Scientist: The target is an ArsR family transcriptional regulator from Streptomycetaceae.

Target sequence: MDFRITAEEEAFVFRLAELLDDGTQPLETQLVEELGPDIRQQLEGLKAKGWILVREAADGMMVVDLTGPAWKAVRSRRDVGR

Starting nanobody, numbered sequentially: QVQLQESGGGLVQAGGSLRLSCTTSGRTSSIYRLSWFRQAPGEEREFVGAIRGRDGNTYYADSVKGRFTISRDNAKNTFYLQMNSLKTEDTAVYYCAAELPNPYGTILEDYYWGQGTQVTVSS

Co-folded model of the target and the binder:
């Protein structure tokens, strides 16, 4: 996993973490509707960096979960006042 | 990869109980989710229930809720389906199926399937 993510990627990861904690596995198309059109590029970036686990669907990528290391990183950043 | 083998099937009277086992080998620590499916002759394969590897959370099809329970024994690399209050409608071949991430941990791969075990519930 690549720990170097942008501030925009970090905000997106935290939003994904919230949805996943609520039991939602968001589809790319649903995220575009909620957050705007740049979602595909952000998902591909996080996938390439090893932050998300995905499943391919007919109409886009589904975020199944964060990766184990990504959950640890997200919780660590929350613990230090992030 | 992972290999799965079901066991514990057989003939049981309605109202009875049966426990199925799914013994796993290979990349067993990487199993993201272990599911049970069943298929009666001439029917489509039906989801029964699942357990998530990370947290052990379970969930079930409405038709089996309250009667079936999924559990695991990590020391034995074995998952269980406890079936109580069995009905003739539960007669089927039961399969366990596992979902694992790819080697990079970024894509959840399609199911790895066991061979199946027959459960027959007689009236």
């Amino acid at each position: 996993m690549d720990f170097r993510i942008t501030a925009e990627e970090e905000a997106f990861v935290f939003r994904l973490a919230e949805l996943l904690d609520d039991g939602t596995q968001p589809l790319e198309t649903q995220l575009v509707e909620e957050l705007g059109p740049d979602i595909r590029q952000q998902l591909e970036g996080l996938k390439a960096k090893g932050w998300i686990l995905v499943r391919e669907a007919a109409d886009g990528m589904m975020v199944v979960d964060l990766t184990g290391p990504a959950w640890k990183a997200v919780r660590s950043r929350r613990d230090v006042g992030r | 990869q992972v290999q799965l083998q079901e066991s514990g099937g057989g003939l049981v009277q309605a109202g009875g109980s049966l426990r199925l086992s799914c013994t796993t080998s290979g990349r067993t620590s990487s199993i993201y989710r272990l599911s049970w499916f069943r298929q009666a002759p001439g029917e489509e394969r039906e989801f029964v229930g699942a357990i998530r590897g990370r947290d052990g959370n379970t969930y079930y099809a409405d038709s089996v809720k309250g009667r079936f329970t999924i559990s695991r024994d990590n020391a034995k690399n074995t998952f269980y389906l406890q079936m109580n209050s069995l009905k003739t409608e539960d007669t089927a071949v039961y399969y366990c199926a596992a979902e694992l991430p790819n080697p990079y941990g970024t894509i959840l791969e399609d199911y790895y399937w066991g061979q199946g075990t027959q459960v027959t519930v007689s009236s």

All structures and binding outcomes here are computed, not measured.

What does p.Tyr104Asp do in the binder's CDR3?

Colleague: It is computed to be favorable and becomes the parent sequence. The starting nanobody has no reliable placement on the target, whereas this variant does. Asp104 makes no consistent contact, so contacts leave the gain unexplained.

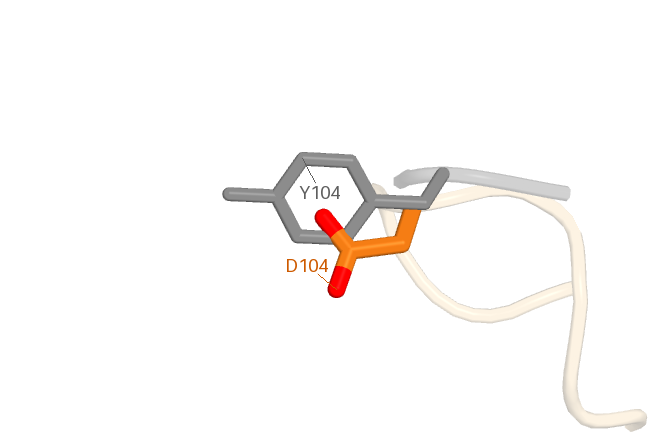
Close-up of p.Tyr104Asp, with old side chains gray, new ones orange and target residues blue, though none is near enough to draw here. Only one of the repeated predictions is pictured each time, with dashes for its possible hydrogen bonds; the text counts only contacts that most of the models share.

Scientist: What about p.Tyr32Phe/p.Arg33Leu/p.Gly105Glu, across CDR1 and CDR3?

Colleague: That comes out far behind in the prediction, with no dependable binding arrangement. In the parent sequence, Tyr32 rests against target Leu53, Val64 and Asp65, Arg33 lies near target Arg55, and Gly105 grazes target Leu53 and Thr67. This variant cannot separate the substitutions' effects.

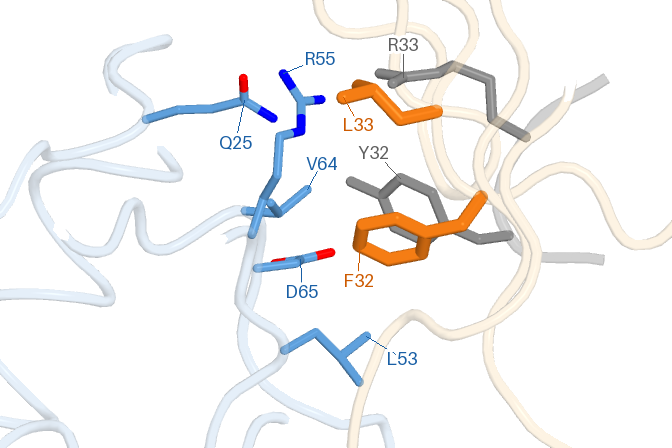
Substitutions p.Tyr32Phe/p.Arg33Leu with target Gln25, Leu53, Arg55, Val64 and Asp65.

Scientist: And p.Tyr32Pro/p.Gly105Ala/p.Thr106Asp, in the same loops?

Colleague: It is computed to be strongly unfavorable, and docking becomes uncertain. Binder Thr106 ordinarily sits against target Lys47 and forms a backbone-to-backbone hydrogen bond with target Val54. Disturbing that pairing or losing the binder's Tyr32 ring could matter, but neither is isolated.

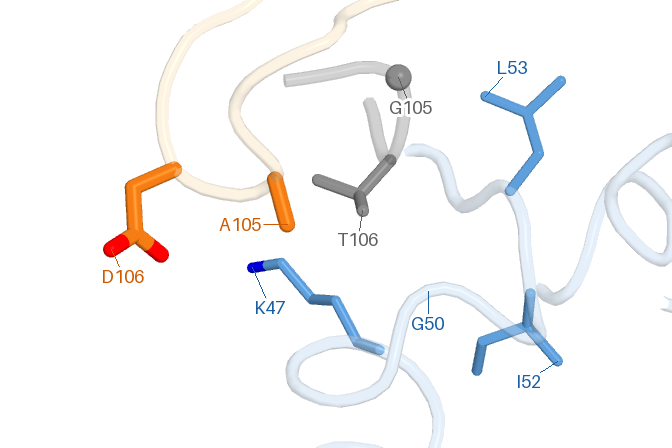
Substitutions p.Gly105Ala/p.Thr106Asp overlaid on the earlier pose, with target Lys47, Gly50, Ile52 and Leu53.

Scientist: How does p.Gly53Leu fare in CDR2?

Colleague: It comes out ahead in the prediction and is kept. Neither residue consistently touches the target. Leucine might restrict a flexible loop, but that is an inference.

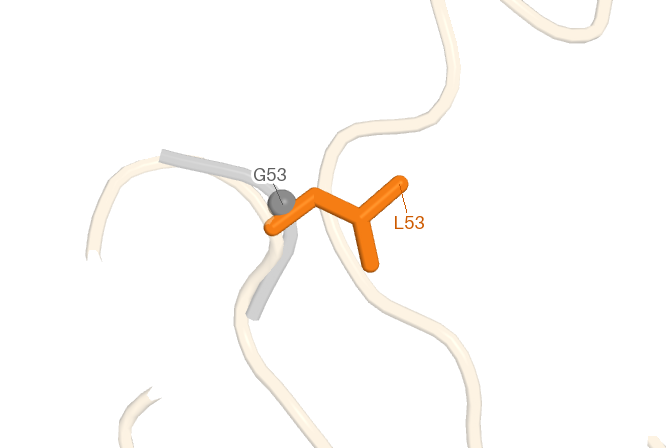
Substitution p.Gly53Leu, with no target residue close enough to show.

Scientist: What happens with p.Ser29Asp/p.Thr106Tyr/p.Ile107Thr?

Colleague: The combination is computed to be favorable, and all three carry forward. In CDR3, Tyr106 keeps threonine's contact with target Lys47 and backbone bond to Val54, while also reaching target Gly50 and Thr67. Where binder Ile107 simply leans on Lys47, Thr107 hydrogen-bonds to it and nestles against Val54. Position 29, in CDR1, has no lasting contact before or after. The CDR3 changes plausibly help, although no single substitution can take the credit.

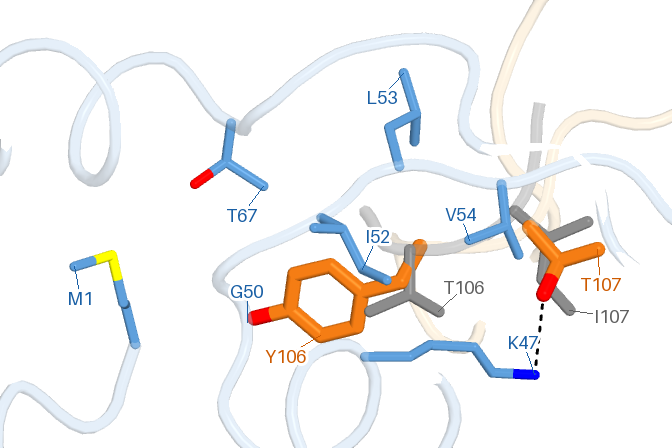
Substitutions p.Thr106Tyr/p.Ile107Thr with target residues including Lys47, Gly50, Val54 and Thr67.

Scientist: What does p.Arg33Leu do alone in CDR1?

Colleague: It comes out far behind in the prediction. Binder Arg33 lies near target Arg55, so removing its positive charge might seem helpful. Leucine does meet target Leu53, but the binder shifts, and target Arg55 loses its packing with binder Leu108 and a backbone hydrogen bond from binder Glu109. Those losses may outweigh any relief from repulsion.

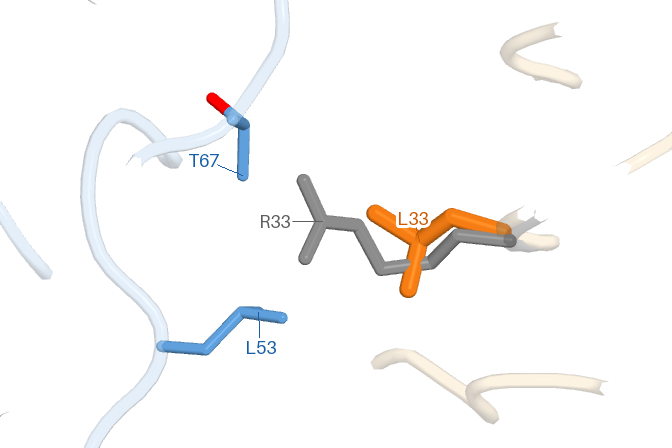
Substitution p.Arg33Leu with target Leu53 and Thr67, the old binder overlaid on the new pose.

Scientist: And p.Tyr106Ile in CDR3?

Colleague: This is computed to be highly unfavorable, leaving no credible placement. Shorter, beta-branched isoleucine may be unable to span target Lys47, Gly50 and Thr67 as tyrosine does.

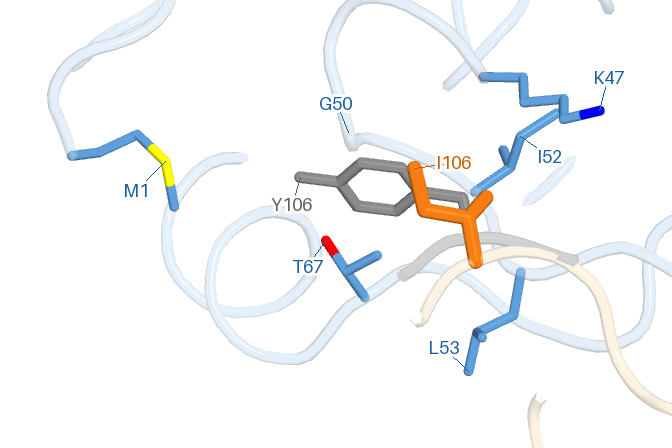
Substitution p.Tyr106Ile with target residues including Lys47, Gly50 and Thr67.

Scientist: How about p.Pro103Glu, earlier in that loop?

Colleague: The variant comes out ahead in the prediction and becomes the parent sequence. Position 103 has no stable target contact with either residue, but neighboring Asp104 gains a salt bridge to target Lys47. Replacing proline may let the loop present that aspartate better.

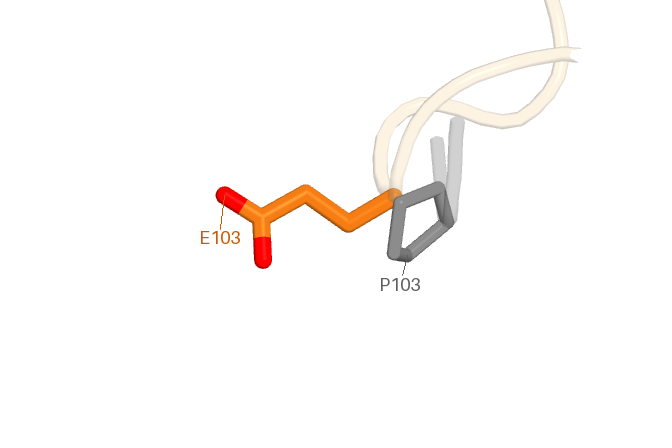
Substitution p.Pro103Glu, with no target residue within drawing range.

Scientist: What comes of p.Tyr106Met?

Colleague: It is computed to be unfavorable, so tyrosine stays. Methionine retains the packing against target Lys47, Gly50 and Thr67 and the backbone bond to Val54, and even reaches target Met1. The contacts don't explain the decline, though a flexible chain may fit less firmly than a ring.

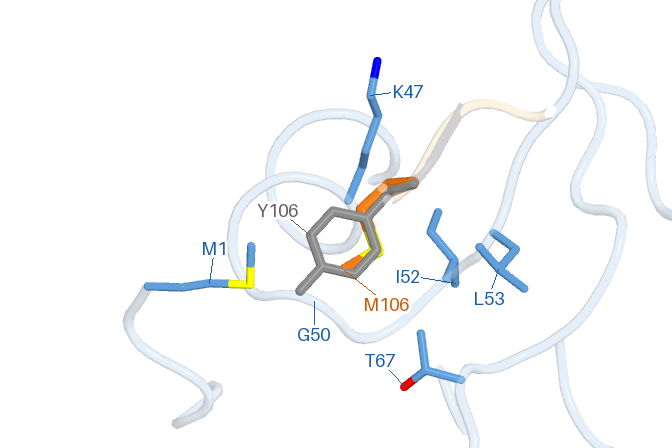
Substitution p.Tyr106Met with target residues including Met1, Lys47, Gly50 and Thr67.

Scientist: How does p.Arg33Leu behave in the current parent sequence?

Colleague: Again it comes out far behind in the prediction. Leucine only brushes target Leu53 and Thr67, and the binder moves. Its Arg54 escapes the like charge of target Arg75, but its Leu108 loses contact with target Leu53 and Arg55. Both results suggest that Arg33 helps maintain the orientation that seats CDR3.

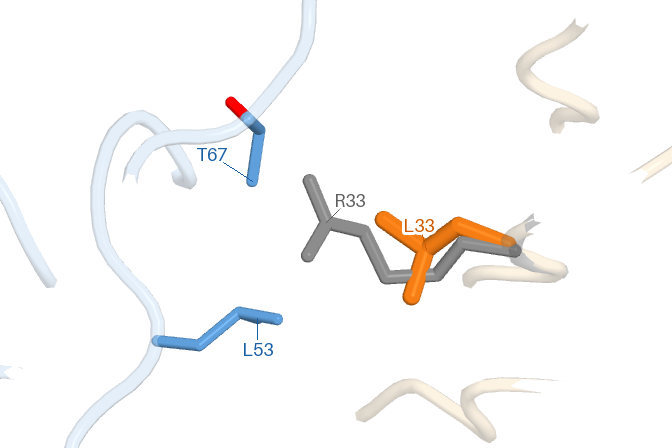
Substitution p.Arg33Leu beside target Leu53 and Thr67, with the old binder superimposed on the new pose.

Scientist: And p.Tyr111Pro, late in CDR3?

Colleague: It is computed to be roughly neutral and is not adopted. Neither side chain steadily engages the target, which fits the tolerance.

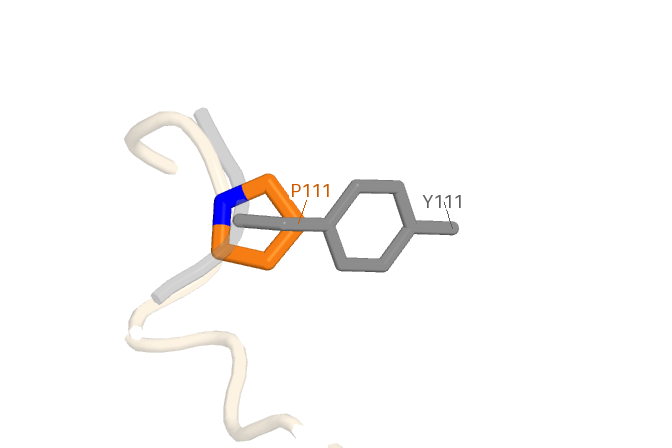
Substitution p.Tyr111Pro, with no target residue near enough to appear.

Scientist: What about p.Tyr106His?

Colleague: Histidine is computed to be strongly unfavorable. It keeps the contact with target Lys47 and the backbone bond to Val54, but no longer reaches Gly50 or Thr67. Binder Asp104 also loses its salt bridge to Lys47, and a new one between binder Arg52 and target Asp65 apparently fails to compensate. A smaller, more polar ring seems insufficient.

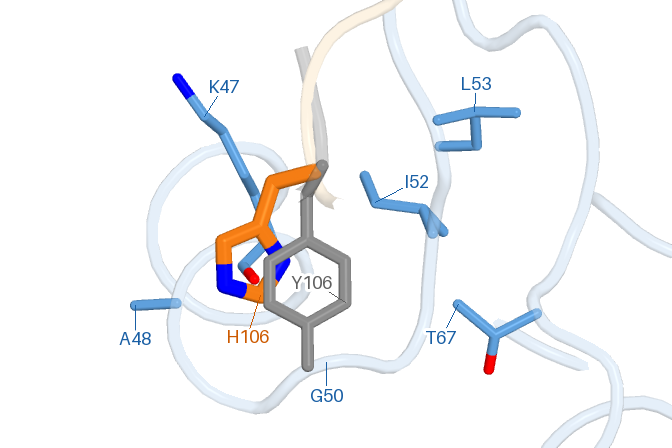
Substitution p.Tyr106His with target residues including Lys47, Gly50 and Thr67.

Scientist: Next door, what does p.Thr107Phe do?

Colleague: In the prediction it comes out far behind, without a trustworthy docking arrangement. Threonine hydrogen-bonds to target Lys47 and fits against Val54. Phenylalanine lacks the hydroxyl and may be too bulky there.

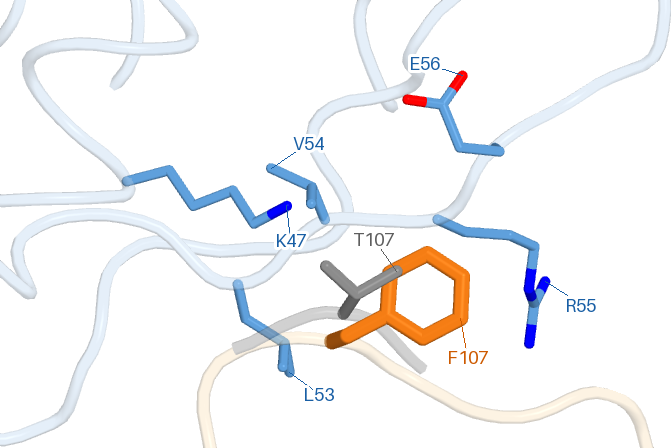
Substitution p.Thr107Phe with target Lys47, Leu53, Val54, Arg55 and Glu56.

Scientist: And p.Thr107Arg?

Colleague: That is computed to be very unfavorable too, and the binder's placement becomes uncertain. Arginine can form hydrogen bonds, but its length and positive charge probably suit threonine's spot beside target Lys47 poorly.

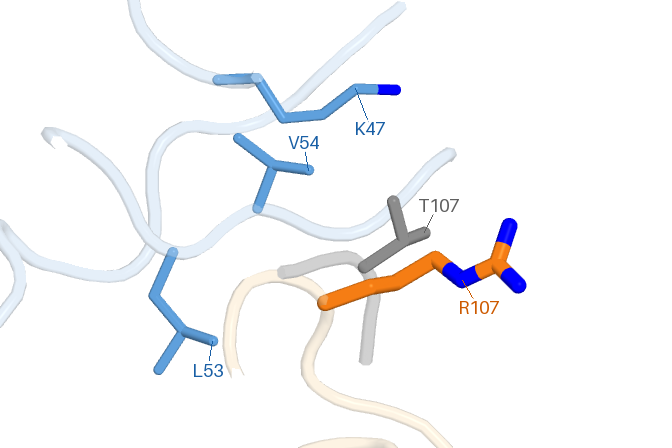
Substitution p.Thr107Arg with target Lys47, Leu53 and Val54.

Scientist: How does p.Arg52Ser/p.Arg54Lys/p.Thr107Met fare, across CDR2 and CDR3?

Colleague: It comes out far behind in the prediction, with no convincing complex. In the parent sequence, Arg52 skims target Asp65, while Arg54 forms a salt bridge with it and lies against target Trp71. Lysine keeps the charge but lacks arginine's flat guanidinium group, and methionine removes binder Thr107's hydroxyl. Any of the substitutions could contribute.

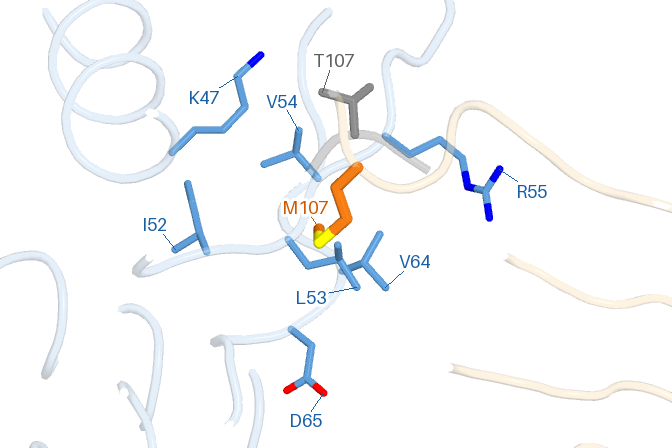
Substitution p.Thr107Met overlaid on the earlier pose, with target residues including Lys47, Val54 and Arg55.

Scientist: What about p.Arg52Lys/p.Glu99Asp/p.Tyr106Asp, in those same loops?

Colleague: The set is computed to be highly unfavorable and cannot be placed reliably. Binder Arg52 has only a glancing contact with target Asp65, but binder Glu99 forms a salt bridge with target Arg55 that shorter aspartate might miss. Aspartate at binder position 106 also lacks tyrosine's broad packing surface. Their separate effects remain unknown.

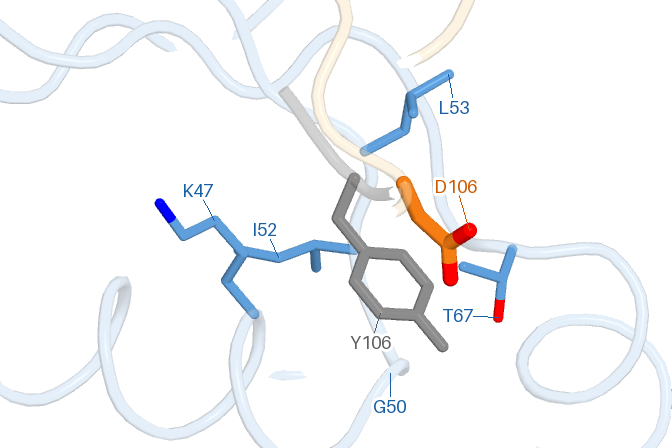
Substitution p.Tyr106Asp overlaid on the earlier pose, with target residues including Lys47, Gly50 and Thr67.

Scientist: Which design is best overall?

Colleague: The one carrying p.Ser29Asp/p.Gly53Leu/p.Pro103Glu/p.Tyr104Asp/p.Thr106Tyr/p.Ile107Thr. It comes out far ahead of the start in the prediction, with moderate confidence in its modelled interface.

Final sequence: QVQLQESGGGLVQAGGSLRLSCTTSGRTDSIYRLSWFRQAPGEEREFVGAIRLRDGNTYYADSVKGRFTISRDNAKNTFYLQMNSLKTEDTAVYYCAAELPNEDGYTLEDYYWGQGTQVTVSS

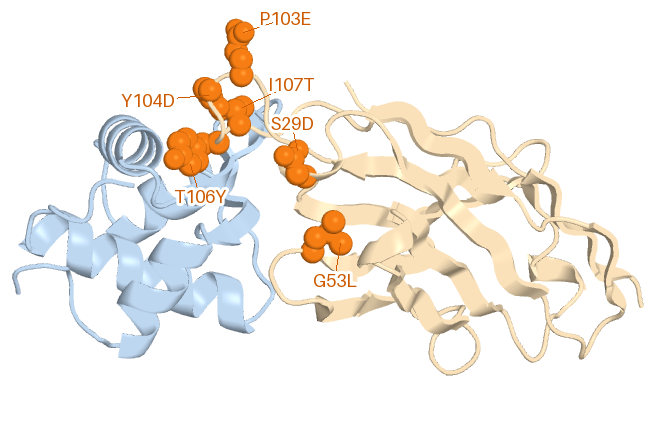
The final complex, with the target pale blue, the binder pale orange and side chains that differ from the start as orange spheres.

Scientist: So what does this target want from a binder?

Colleague: The predictions favor a CDR3 that pairs with the target strand at Val54 through the backbones of binder residues 106 and 108. At 106, tyrosine beats every single replacement tried, covering target Lys47, Gly50 and Thr67. Small, polar threonine suits 107, and hydrophobic Leu108 lies across target Leu53, Arg55 and Val64.

Around that core, the binder's acidic Glu99 and Asp104 pair with target Arg55 and Lys47, respectively. Binder Arg54 engages target Asp65 and Trp71, while binder Tyr32 offers packing against target Leu53 and Val64 and a hydrogen bond to Asp65. Leucine at binder position 53 and glutamate at 103 are favored without steady contacts of their own.

The predictions argue against bulky or positive side chains at binder position 107, against trading Tyr106 for isoleucine, histidine or, less severely, methionine, and against replacing binder Arg33 with leucine, despite the like charge nearby.